The target is the toxin CcdB from Alphaproteobacteria.

Target sequence: MPKFDVYRLQDGGGLVLDCQADLLSDFGTRFVVPLLSCGEAPKPVARLNPIFTIEGRDYVMLPQLAASIPSSELQLKVTSLRDHDLTVGNALDMLISGF

Starting binder sequence: MSLEKIDSYYLAVAFISRLQMMFPEKISIPELKEILRYLQNMLAELEQYDDHTSKRLRTPVDVAILGTKALIAQKEAQQ

Computed backbone of the complex, before any changes:
Amino acid sequence: MPKFDVYRLQDGGGLVLDCQADLLSDFGTRFVVPLLSCGEAPKPVARLNPIFTIEGRDYVMLPQLAASIPSSELQLKVTSLRDHDLTVGNALDMLISGF
Amino acid sequence: MSLEKIDSYYLAVAFISRLQMMFPEKISIPELKEILRYLQNMLAELEQYDDHTSKRLRTPVDVAILGTKALIAQKEAQQ
């Protein structure tokens, strides 16, 4: 189960980004970050809340709302954000260290 | 839903996320079940609204519910 894959949750249809390292695939859960369609609130914070275009729509990444959810919830792959690995990594680093 | 209440719910979910990430061993199963009930009530309230701002909050609350359930299951398996 690759890091940077984007999944649609079956209930509610929301998008999550898998931020768990590939090496850690045996834990039965994945560390995921919600991706919310862009709107007026919450206000994005630079570097912490980058924006990605997915299926022609803009989504904001919210690392501050992350959780570890069961791997079984990650069935409906939509795309990969591997090409944005540095941007995703910077957002996670910003959450942890403020840099 | 009012923006003030939306903001308070974002803060609550962020606090729950941080607490479970940083200190999962310090949260008891009964406390996690209380958090789960709180989040489920929050989702039920949000589902009464169709405005864009309320609907956007559903995904983070769904994620928090799934994460809380997973942590309860993990701890129960260790008993």

All structures and binding outcomes described here are predictions from a computed interface, and none has been measured.

The first step models A14S, in helix 1 of the binder, and it appears to leave binding about the same. Ala14 only grazes the target's Gln64 and Leu65, whereas serine forms a hydrogen bond to the backbone of Gln64. The new bond may do no more than repay the cost of taking a hydroxyl group out of water. The starting design remains the baseline, the best design so far.

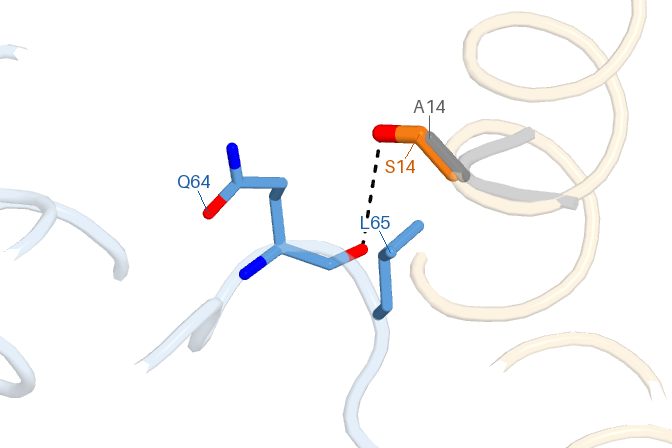
A14S beside target residues Gln64 and Leu65, with the old side chain in gray, the new one in orange and the target's residues in blue. Dashes in these pictures mark polar contacts in a single prediction; the text follows the consensus of the predictions, so the two can differ.

The binder with L66V, in helix 3, is predicted to underperform the baseline by a wide margin. Leu66 rests against the target's Ile69 and Glu73, but the valine variant cannot be placed on the target with confidence. Valine is shorter and less suited to a helix, so lost reach and a less stable helix are both plausible causes.

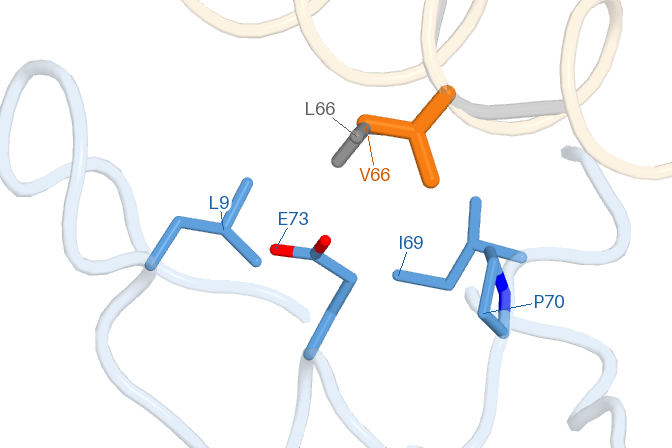
L66V, laid onto the baseline's pose, with target residues Leu9, Ile69, Pro70 and Glu73.

Under Y10F, in helix 1, predicted affinity for the target goes down. Tyr10 covers a hydrophobic patch formed by the target's Leu36, Pro42 and Leu65, of which phenylalanine retains only Leu65. The hydroxyl group may help to position the ring across the patch, although no hydrogen bond to the target is evident.

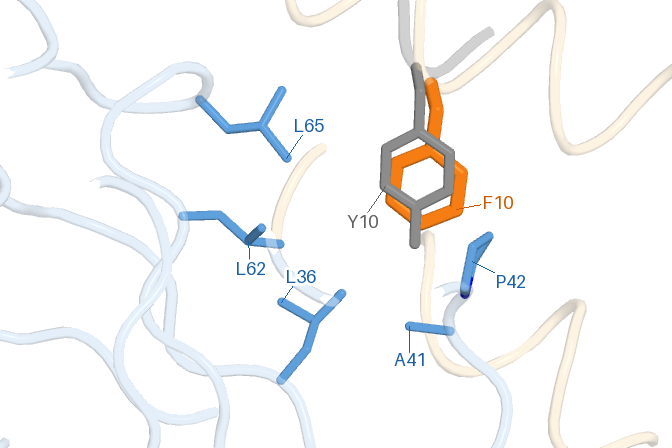
Y10F with target residues Leu36, Pro42 and Leu65.

According to the model, V63Y in helix 3 likely diminishes binding severely. Val63 sits against the target's Ala67, and with tyrosine no reliable complex emerges. The space between the helix and this target strand is probably too shallow for an aromatic ring.

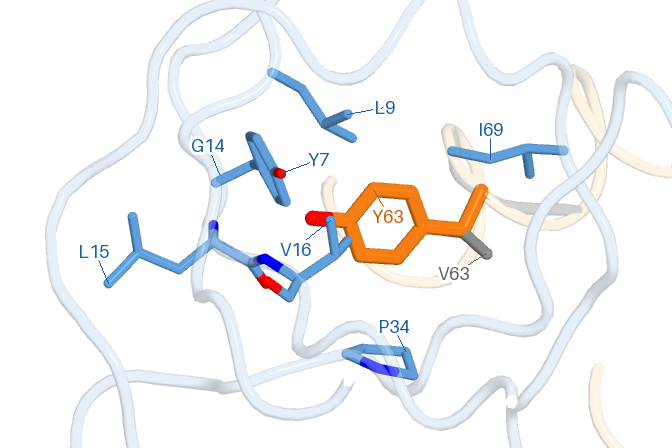
V63Y, laid onto the baseline's pose, with target residues including Leu9, Val16, Pro34 and Ile69.

For Y10I, the predicted consequence for complex formation is a loss. Where the binder's tyrosine spans the target's Leu36, Pro42 and Leu65, isoleucine merely brushes Leu65. Hydrophobic character alone seems insufficient here, perhaps because the side chain must also be long and broad enough to cover the patch.

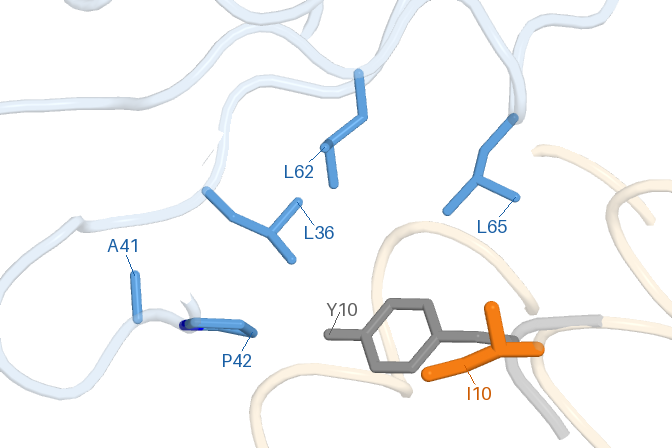
Y10I with target residues Leu36, Pro42 and Leu65.

The next step models S17K, in helix 1, and it appears to impair binding greatly. Ser17 lies against the target's Leu65 and hydrogen bonds to the backbone of its Ala66, while the lysine variant has no well-defined binding mode. A serine that reaches the target's backbone implies a close approach, which probably leaves no room for a long, charged side chain.

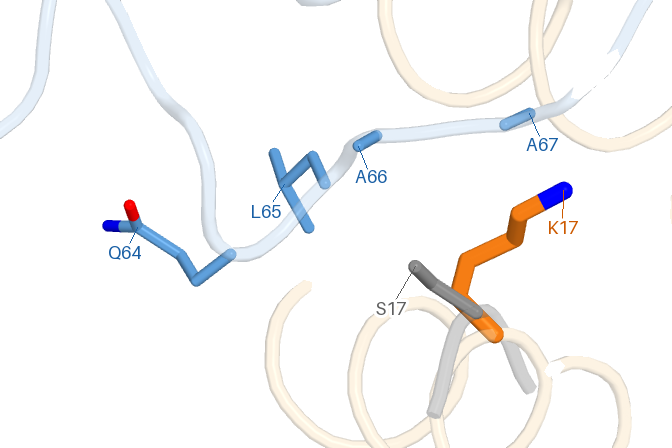
S17K with target residues Gln64, Leu65, Ala66 and Ala67.

The binder with G67L, in helix 3, is expected to fall far short of the baseline. The binder's Gly67 makes only light contact with the target's Ala67, Ser68 and Ile69, yet leucine leaves the placement of the whole binder uncertain. Glycine may be valuable because its lack of a side chain lets the helix lie close to the target strand.

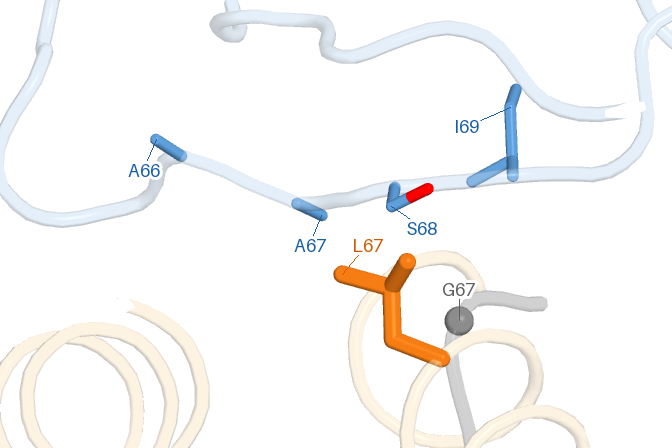
G67L with target residues Ala66, Ala67, Ser68 and Ile69.

Under R18Y, in helix 1, computed affinity drops. Arg18 has a glancing contact with the target's Leu95, and tyrosine makes no consistent contact at all. So small a change in contacts does not readily explain the result, and the starting design is still the baseline.

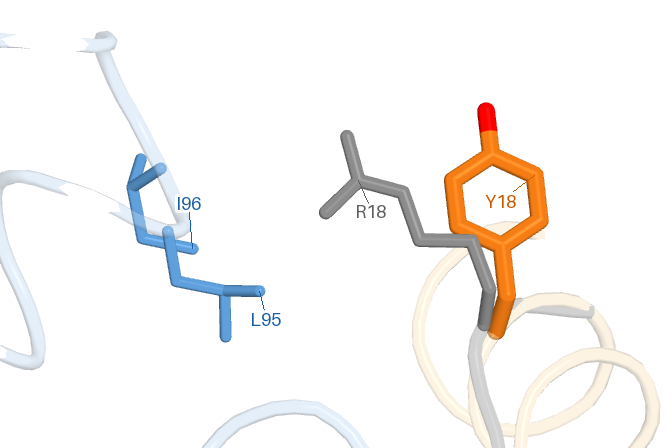
R18Y with target residues Leu95 and Ile96.

The model indicates that D62R, in helix 3, likely enhances binding. Asp62 scarcely reaches the target's Gly12, whereas arginine settles against both Asp11 and Gly12 in that loop. Replacing a negative charge near the target's Asp11 with a longer, positive side chain plausibly improves both packing and electrostatics, although no salt bridge is seen. D62R is carried forward into the baseline.

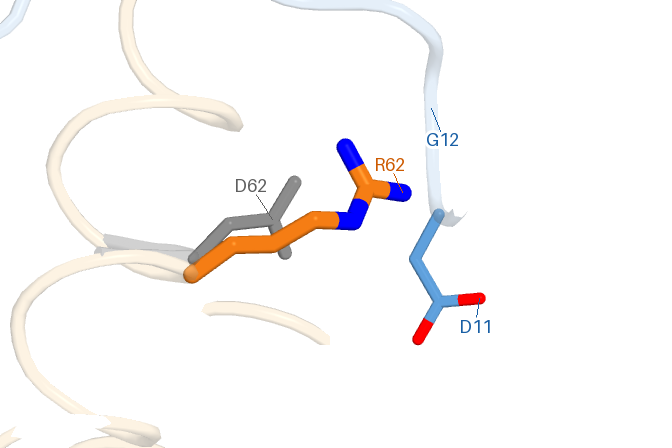
D62R with target residues Asp11 and Gly12.

The predicted effect of Y10Q on complex formation is a large loss. In the current baseline Tyr10 packs against the target's Leu65, while glutamine only skims that residue and the target's Pro42. A flexible, polar amide is presumably a poor partner for this nonpolar surface, which would fit the milder losses with phenylalanine and isoleucine.

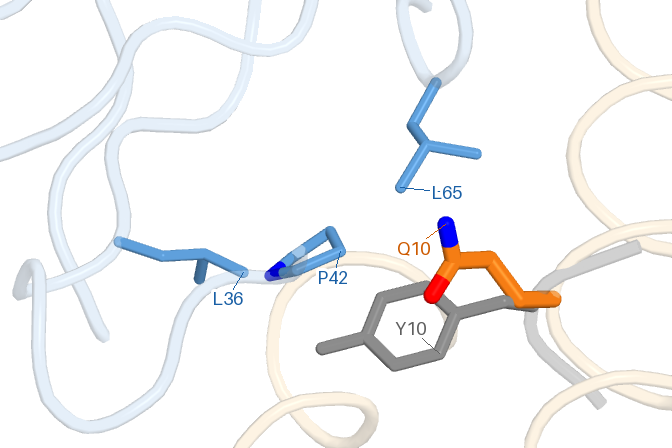
Y10Q with target residues Leu36, Pro42 and Leu65.

When V13W is modeled in helix 1, it appears to weaken binding sharply. Val13 is another of the binder residues gathered around the target's Leu65, and the tryptophan variant yields no trustworthy arrangement of the two proteins. The bulky indole most likely overfills a site that valine fits closely.

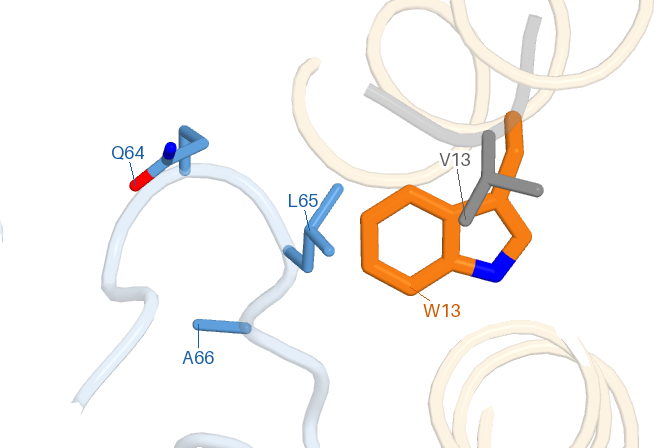
V13W with target residues Gln64, Leu65 and Ala66.

The binder with G67F is predicted to perform far worse than the baseline. Glycine's light contact with the target's Ala67, Ser68 and Ile69 gives way to a complex that cannot be modeled reliably. Together with G67L, this suggests that the position has no room for bulk, whether aliphatic or aromatic.

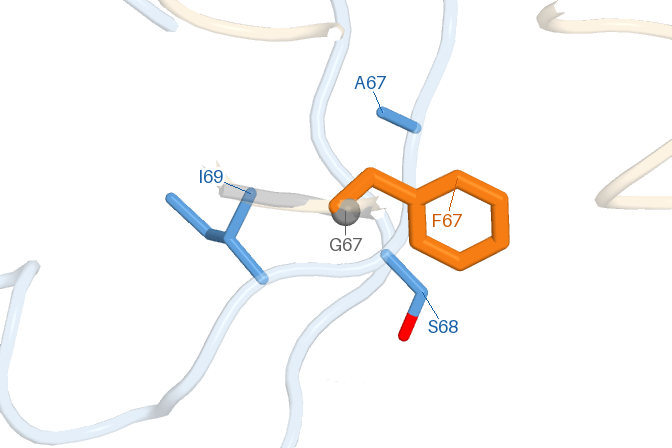
G67F with target residues Ala67, Ser68 and Ile69.

Under L66R, predicted affinity falls steeply. Arginine keeps leucine's contacts with the target's Ile69 and Glu73, reaches its Leu9, and forms salt bridges with its Asp11 and Glu73. These contacts look favorable and do not account for the loss. One possibility is that partly burying a charge beside hydrophobic residues costs more than the salt bridges return.

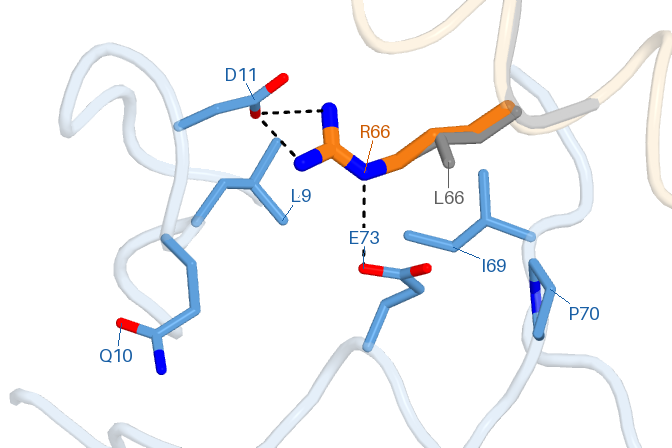
L66R with target residues including Leu9, Asp11, Ile69 and Glu73.

Judging by the model, S17T likely causes a large decline in binding. In this baseline Ser17 hydrogen bonds to the backbone of the target's Gln64 and Ala66 and touches its Leu65. Threonine retains a hydroxyl group, yet gives no dependable complex. As with lysine, crowding is a reasonable inference, and even an added methyl group may be too much.

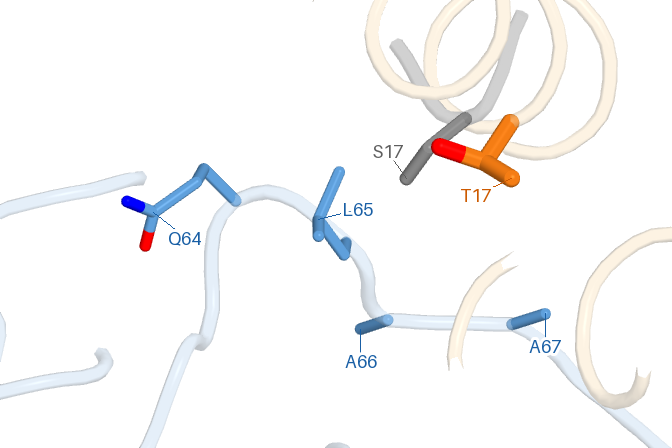
S17T with target residues Gln64, Leu65, Ala66 and Ala67.

For H52G, in helix 3, the computed consequence for complex formation is a gain. His52 has only a marginal contact with the target's Ser37, and glycine has no persistent contact, so the contacts offer little explanation. Glycine might relieve strain near the start of the helix or let neighboring residues adjust. H52G joins D62R in the baseline.

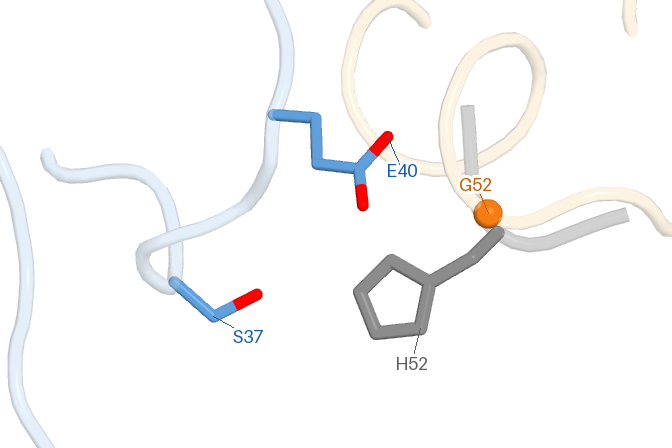
H52G with target residues Ser37 and Glu40.

With R56A modeled in helix 3, binding appears to improve. Arg56 hydrogen bonds to the backbone of the target's Ser37 and Ala41 in the starting design, but in the current baseline it only grazes the target from Leu36 to Ala41. Alanine packs directly against the target's Leu36 and Glu40, and the binder's Thr59 also gains contact with Leu36. In exchange, the binder's Arg62 and Val63 lose their packing on the target's Gly12 and Pro34, respectively. A small, helix-favoring residue may let this end of the helix seat more closely. R56A is kept.

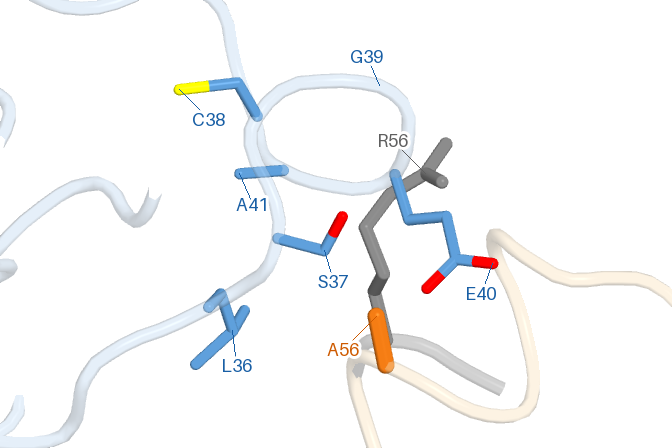
R56A with the target residues from Leu36 to Ala41.

The best design overall is H52G/R56A/D62R, which is predicted to bind far better than the starting design.

Final binder sequence: MSLEKIDSYYLAVAFISRLQMMFPEKISIPELKEILRYLQNMLAELEQYDDGTSKALRTPVRVAILGTKALIAQKEAQQ

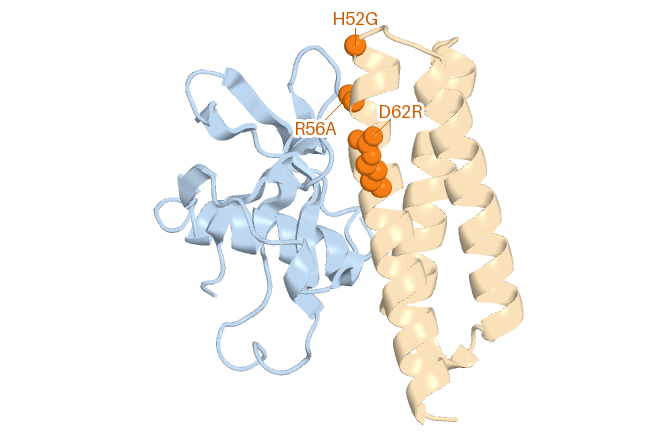
The whole final complex, with the target in pale blue, the binder in pale orange and the substitutions H52G/R56A/D62R marked by orange spheres.

The predictions favor a binder that lays helices 1 and 3 closely against a largely hydrophobic face of CcdB. On helix 1, Tyr10, Val13 and Ser17 surround the target's Leu65. Position 10 does best with tyrosine, which also reaches the target's Leu36 and Pro42, position 13 with compact valine, and position 17 with serine, which hydrogen bonds to the target's backbone. On helix 3, the preferences are alanine at 56 against the target's Leu36 and Glu40, valine at 63 against its Ala67, leucine at 66 against its Ile69 and Glu73, and glycine at 67. The binder's Met21, Thr59, Pro60 and Ala70 complete the packing, although no step tests them. At the margins, the predictions favor arginine over aspartate at 62, near the target's Asp11, arginine over tyrosine at 18, and glycine over histidine at 52.

The predictions disfavor bulky side chains at binder positions 13, 63 and 67, even modest enlargement at 17, shorter or nonaromatic replacements for Tyr10, and valine or arginine in place of Leu66. Added polar contacts do not guarantee better predicted binding, as A14S and L66R show, and a close fit of size and shape appears to matter more to this target.